Side-chain substitutions in a minibinder for dynein light chain

The target was dynein light chain from flowering plants (Mesangiospermae).

Target sequence: MPMHSSSSSSTLSRRQRPKSNDNGKSMSIEEEVKLAALAISLNVRLRSADMPFTMQEHALRYTRTLLLHPSPHRPNPTLLARFLKKEFDSVYGPAWHCVVGKSFGSFVTHSPGGFVYFSLESLSFLLFKTEVQLIKESVPTPAAR

Starting binder sequence: QIRVKPVPKDLNIPLRVVIEDGNVIIYAGMKELDGKLYLTVLTVITDPETGKIYRDKRTYELE

Predicted starting complex, target first:
Amino acid sequence: MPMHSSSSSSTLSRRQRPKSNDNGKSMSIEEEVKLAALAISLNVRLRSADMPFTMQEHALRYTRTLLLHPSPHRPNPTLLARFLKKEFDSVYGPAWHCVVGKSFGSFVTHSPGGFVYFSLESLSFLLFKTEVQLIKESVPTPAAR
Amino acid sequence: QIRVKPVPKDLNIPLRVVIEDGNVIIYAGMKELDGKLYLTVLTVITDPETGKIYRDKRTYELE
């Protein structure tokens, strides 16, 4: 019957950090500080990420611009998702997917370096890339190579 | 551009959660004083095996 909730505060060490991305690299202290500064400046909360800093910055700044419109004409979540997905497809290539909402569960498989989950105001944004190869009708006989 | 510069004392900048990544939670707050920007970052790591909490708080002067 494991019902143990032990909370003890300690300032012994800060270097015990798990790796936070799929390629085995941990985020440097400099990157942490830059992300924290960015998150404060844009009033966002980064919930989880496997994405290069400049790409995260792009996602956060672009989303911030989408929400600058006055409240009465705030884009609905579907439109926000469409814009963010299209921006990322255009700049970084397909295939990006985006989910926007106040509350949702999710579990996705994503390409390495292509995942960010963040909140701004009351909305959460899930943006991730998959490796999508267009399924071609194979014609294996003549020019399949 | 981030310069790491010690501050003479705790500026008591209000903090909020800015990053949640597994067992790591990063709190931050920013304040402008005399034309300079200061950032305080509190990194909190919970050891998933023991439940121990490790904290590191630092203040930086930003450019």

Every structure and every effect described here came from computational prediction, not from measurement.

1. The first mutant was R16I+A28F. Binder Arg16, on strand 2, and Ala28, on strand 3, both rested on the target's helical Ile40, and Arg16 hydrogen-bonded to target Asn43. Benchmarked against the starting design, the mutant ranked far lower for predicted binding. It could not be placed reliably on the target. A lost hydrogen bond or crowding by the phenyl ring may have been responsible. The starting sequence remained the working design.

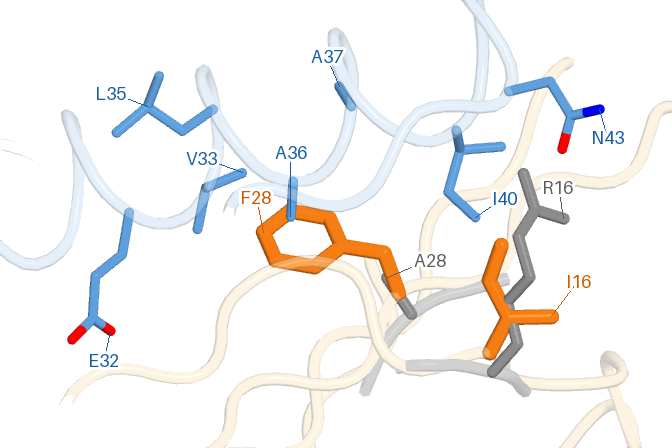
R16I+A28F overlaid on the earlier pose, with old side chains in gray, new ones in orange and target residues, including Ile40 and Asn43, in blue. Only one of the repeated predictions is pictured each time, with dashes for its possible hydrogen bonds; a bond that most other predictions lack is treated as absent in the text.

2. R16F+E20D changed binder Arg16 together with Glu20, which made a backbone hydrogen bond to target Leu46 and a salt bridge to target Arg47. This mutant was predicted to perform worse than the working design. Its bound position was uncertain, but both substitutions could have disturbed polar contacts: a phenyl ring cannot replace arginine's hydrogen bond, and aspartate has less reach than glutamate.

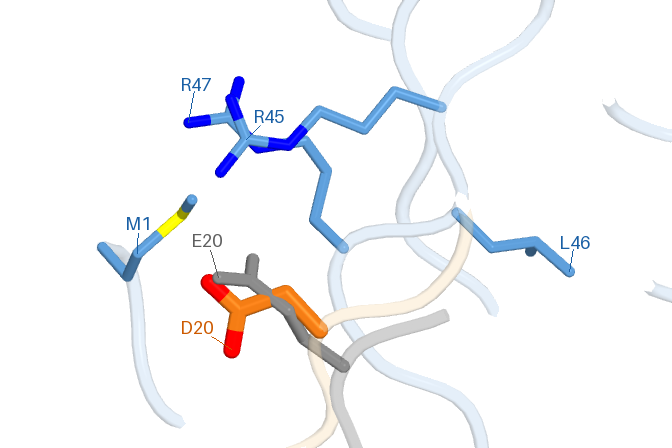
E20D beside target Arg45, Leu46 and Arg47.

3. In I19S+I26V, binder Ile19 had lain against target Leu35 and Leu46, and binder Ile26 against target Glu32. The pair was a large loss for modelled binding. No dependable complex emerged. Small, polar serine was probably a poor cover for two leucines, although its effect was not separated from that of I26V.

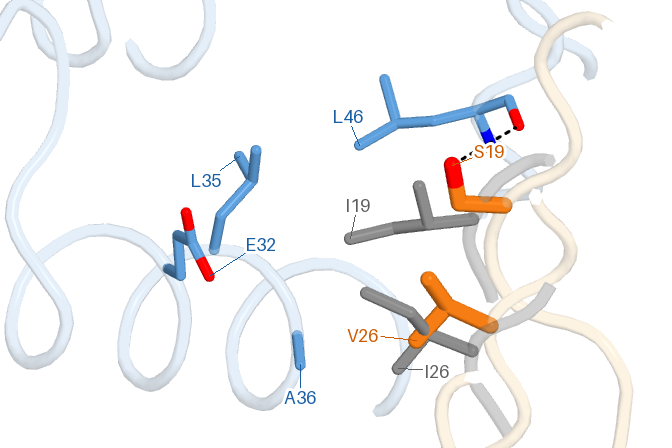
I19S+I26V with target Glu32, Leu35, Ala36 and Leu46.

4. V18Y replaced binder Val18, whose side chain sat against Ala36, Ala39 and Ile40 of the target helix while its backbone paired with target Leu46. Compared with the working design, the mutant ranked lower for predicted binding. Its placement was unresolved, and a tyrosine ring may simply have been too large for the space over the two alanines.

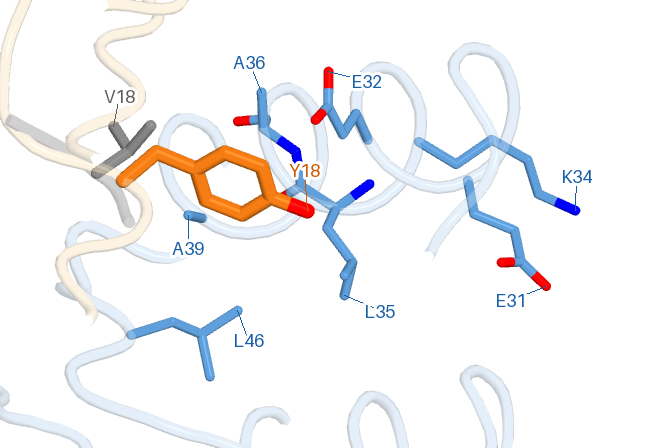
V18Y overlaid on the earlier pose, near target Leu35, Ala36, Ala39 and Leu46.

5. E20W put tryptophan in place of binder Glu20, the salt-bridge partner of target Arg47. Against the target, the mutant was predicted to perform on par with the working design, and it was not kept. Trp20 lost the salt bridge but retained the backbone bond to target Leu46, while binder Arg16 and Asp21 gained hydrogen bonds to the backbones of target Ala39 and Arg47, respectively. Either these compensated or the salt bridge had contributed little.

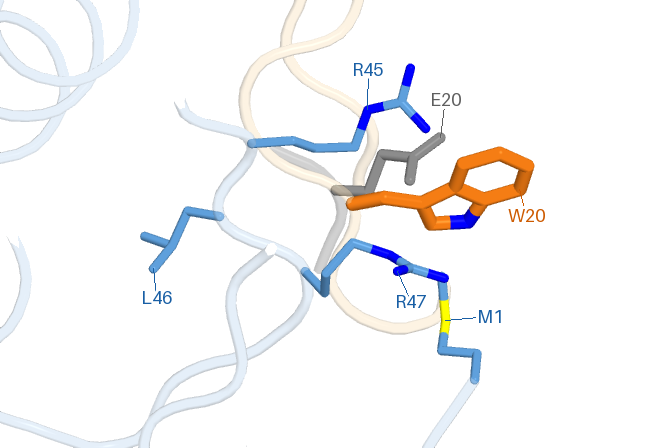
E20W next to target Arg45, Leu46 and Arg47.

6. Y54Q altered binder Tyr54 on strand 5, which had leaned on target Gln16. The substitution was computed to be about neutral for binding and was set aside. Gln54 had no lasting contact, but the binder shifted, its Arg16 bonding to the backbone of target Ala39 and its Leu39 meeting target Val33. The tyrosine's contact therefore appeared dispensable.

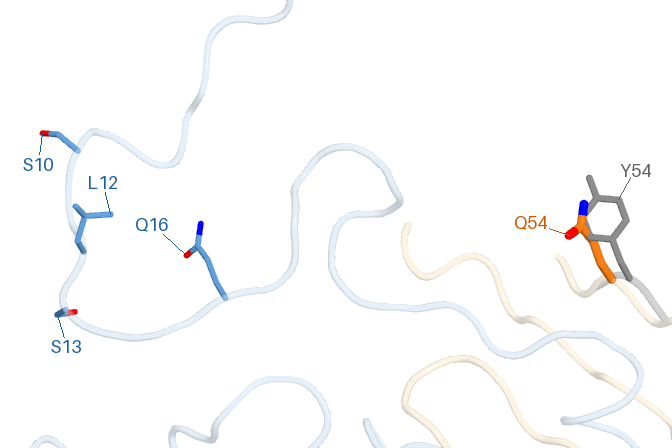
Y54Q with target Leu12, Ser13 and Gln16.

7. V24K changed binder Val24, a strand 3 residue with no persistent target contact. Set against the working design, the mutant ranked higher for predicted binding. Lys24 formed a salt bridge with Glu32 on the target helix, and the binder moved, its Tyr54 leaving target Gln16. The long, positive side chain probably helped by reaching a charge that valine could not use. This mutant became the working design.

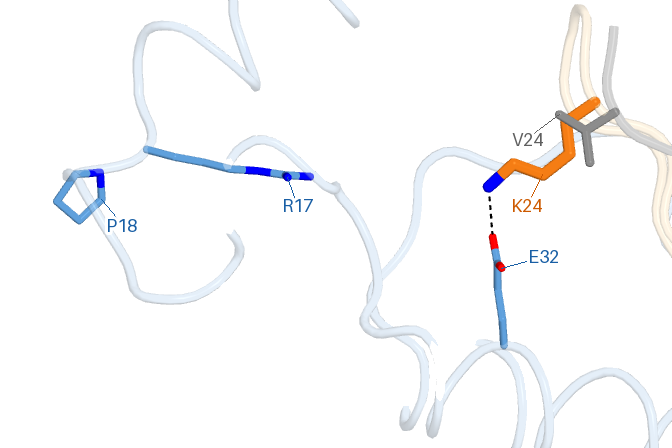
V24K with target Arg17, Pro18 and Glu32.

8. I19E replaced binder Ile19, which now touched target Ala36 as well as Leu35 and Leu46. The mutant was predicted to perform far worse than the working design. No trustworthy bound structure was obtained. The likely cause was the cost of burying a carboxylate, stripped of water, in the nonpolar patch between the target's helix and strand.

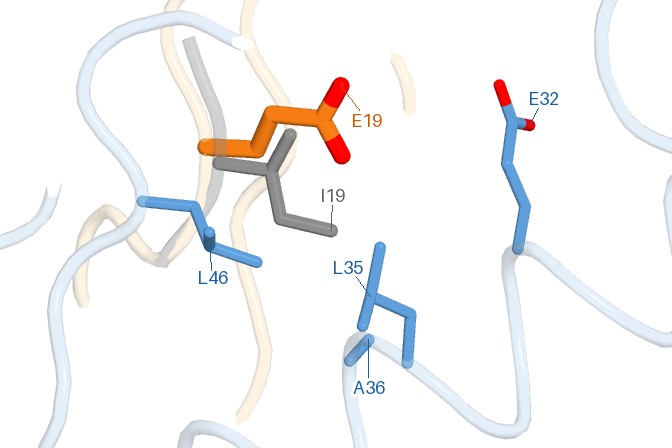
I19E overlaid on the earlier pose, among target Glu32, Leu35, Ala36 and Leu46.

9. E20D+I26L changed binder Glu20, by then salt-bridged to both target Arg45 and Arg47, and binder Ile26, which lay on target Glu32. The combination was a loss for predicted binding. Asp20 kept only the backbone bond to target Leu46, while Leu26 still met target Glu32. The shorter acid may have fallen short of the arginines, but E20W had shed a salt bridge without penalty, so the reshaped side chain at binder position 26 could also have mattered.

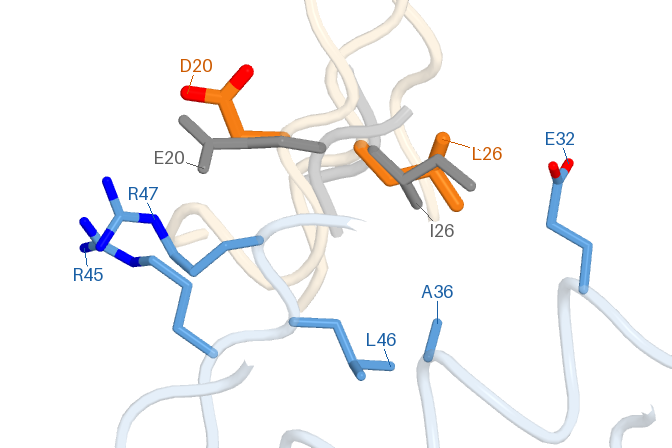
E20D+I26L with target Glu32, Arg45, Leu46 and Arg47.

10. Y60F removed the hydroxyl from binder Tyr60, which rested on target Val33 from strand 5. Benchmarked against the working design, the mutant ranked lower for computed binding. Phe60 still met target Val33, and in a shifted pose binder Ile2 reached target Lys34. These contacts did not explain the decline.

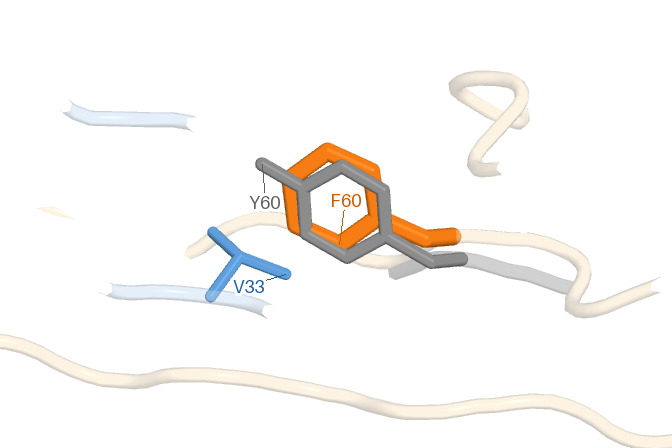
Y60F beside target Val33.

11. V4I+I19M changed binder Val4, on strand 1 against target Val33, and binder Ile19, against target Leu35, Ala36 and Leu46. In the prediction, the mutant performed about as well as the working design, which was retained. Ile4 added a contact with target Glu30, whereas Met19 held only target Leu46. A gain at one site may have offset a loss at the other, or both hydrophobic exchanges may have mattered little.

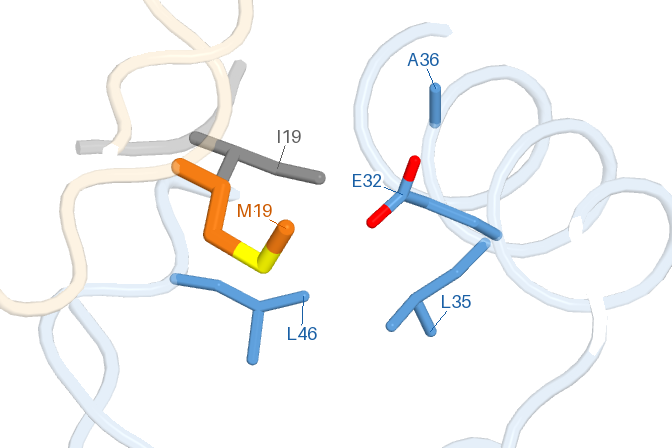
I19M with target Glu32, Leu35, Ala36 and Leu46.

12. V18L added one carbon to binder Val18, which was seated on target Ala36, Ala39 and Ile40. The substitution was a large loss for predicted binding. Leu18 kept both alanines and its backbone bond, but the binder shifted: its Leu18 and Arg16 were off target Ile40, and its Ile19 left target Leu35 and Ala36. New contacts elsewhere evidently did not compensate. As with tyrosine, extra bulk probably kept strand 2 from settling against the target helix.

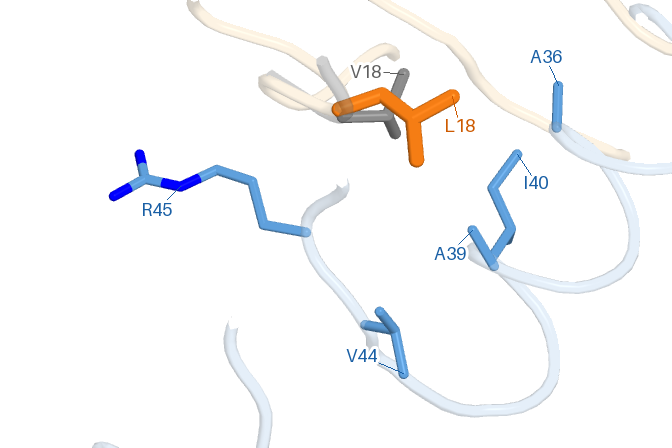
V18L near target Ala36, Ala39 and Ile40, with the old binder overlaid on the new pose.

13. V41M lengthened binder Val41 on strand 4, which only grazed target Val33 and Ala36. Compared with the working design, the mutant ranked higher for modelled binding. Met41 lay against target Glu32 and Val33. As the pose adjusted, binder Ile2 gained packing and a backbone hydrogen bond with target Lys34, binder Val4 met target Glu30, and binder Arg16 left target Ile40. Flexible methionine probably filled a gap that valine had left open. The substitution was carried forward.

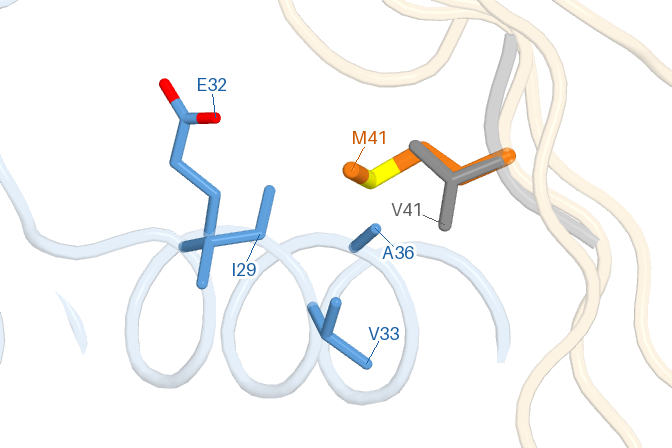
V41M near target Glu32, Val33 and Ala36, with the old binder overlaid on the new pose.

14. N23S+M30Y changed binder Asn23, a loop residue that brushed target Pro18, Lys19 and Ser20, and binder Met30, which covered target Ala37 and Ile40 from strand 3. The mutant was predicted to perform worse than the working design. Ser23 had no stable partner, Tyr30 kept only target Ile40, and binder Ile19 and Leu39 both lost target Ala36. A rigid ring may have fitted the helix less well than methionine, though N23S could have contributed.

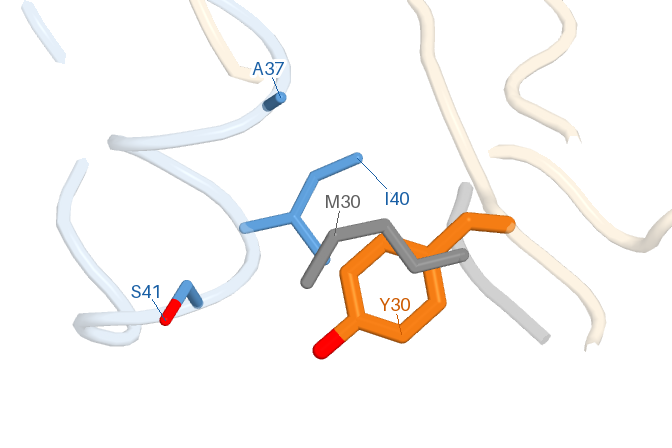
M30Y with target Ala37, Ile40 and Ser41.

15. I2M+D47Y replaced binder Ile2, which touched and hydrogen-bonded to target Lys34, and binder Asp47 on strand 4, which had no regular target contact. The pair was a gain for predicted binding. The pose shifted, yet Met2 only skimmed target Glu30 and Tyr47 found no steady partner. The contacts offered no explanation, and neither substitution could be credited alone. Both entered the working design.

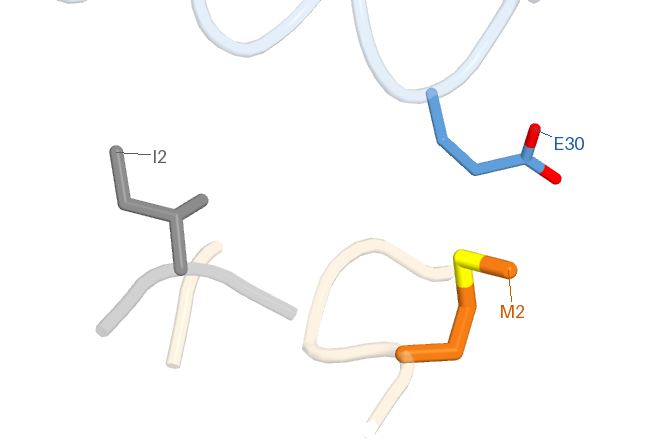
I2M near target Glu30, with the old binder overlaid on the new pose.

16. Y54M exchanged binder Tyr54, which no longer had a consistent contact with the target. Set against the working design, the mutant ranked about equally for predicted binding and was not adopted. Met54 was likewise unengaged, although a shift brought binder Ile26 onto target Glu32. Together with Y54Q, this suggested that the position had little influence.

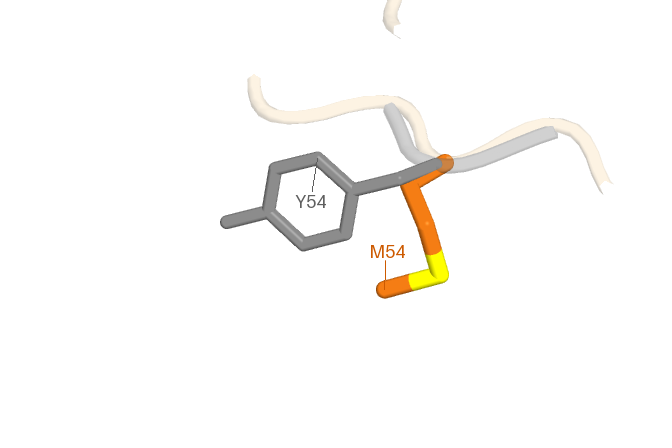
Y54M with the old binder overlaid on the new pose and no target residue near enough to draw.

17. M2Y+I19Y changed binder Met2, which lightly touched target Glu30, and binder Ile19, which spanned target Leu35, Ala36 and Leu46. Against the target, the mutant was predicted to perform worse than the working design. Tyr2 packed against target Lys34 and made a backbone hydrogen bond to it, but Tyr19 held only target Leu46, and binder Glu20 lost target Arg47 as the pose moved. The ring of Tyr19 may have displaced strand 2, though its effect was not isolated.

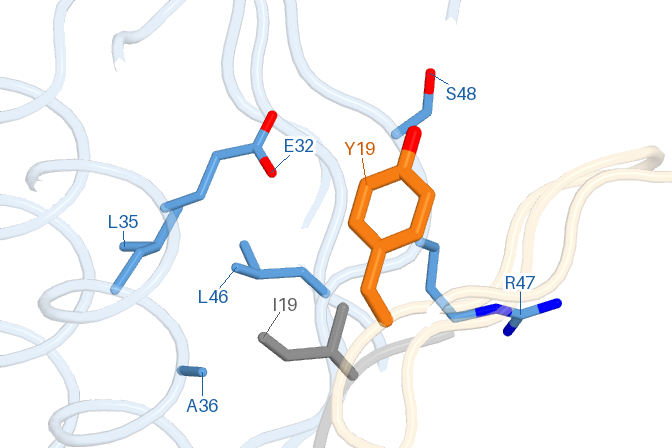
I19Y with target Leu35, Ala36, Leu46 and Arg47.

The best design overall was mutant 15, which carried I2M+V24K+V41M+D47Y. It ranked far above the starting design for predicted binding, and its interface was modelled with confidence.

Final binder sequence: QMRVKPVPKDLNIPLRVVIEDGNKIIYAGMKELDGKLYLTMLTVITYPETGKIYRDKRTYELE

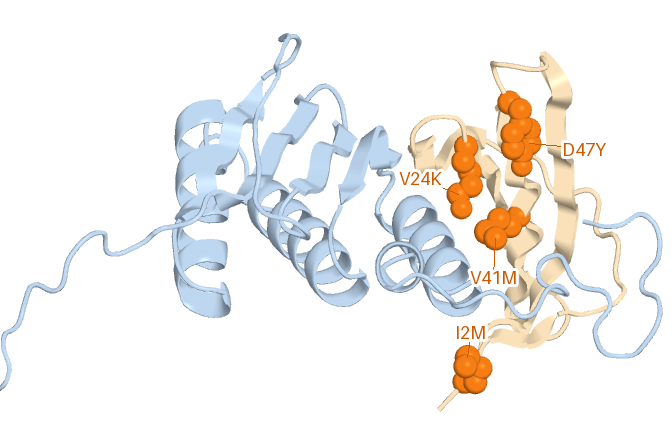
The final complex, with the target in pale blue, the binder in pale orange and side chains that differ from the start as orange spheres.

The predictions favored a binder whose strand 2 paired with the backbone of target Leu46, through binder positions 18 and 20, while laying compact hydrophobic side chains on the target helix. Binder position 18 did best with valine, since both leucine and tyrosine lowered predicted binding. Position 19 suited isoleucine: glutamate was strongly disfavored, serine and tyrosine appeared only in losing pairs, and methionine was tolerated alongside V4I. Binder Glu20 reached target Arg45 and Arg47, although tryptophan was tolerated there in the starting design, and both pairs containing aspartate fared worse.

Along the target helix, the predictions favored lysine at binder position 24, opposite target Glu32, and methionine at binder position 41, against target Val33. Binder Val4, Met30, Leu39 and Tyr60 completed the packing, with tyrosine preferred over phenylalanine at 60, while position 54 seemed to matter little. Binder Met2 and Tyr47 were favored as a pair for no evident reason. The clearest things to avoid were added bulk at binder position 18 and a negative charge against target Leu35 and Leu46.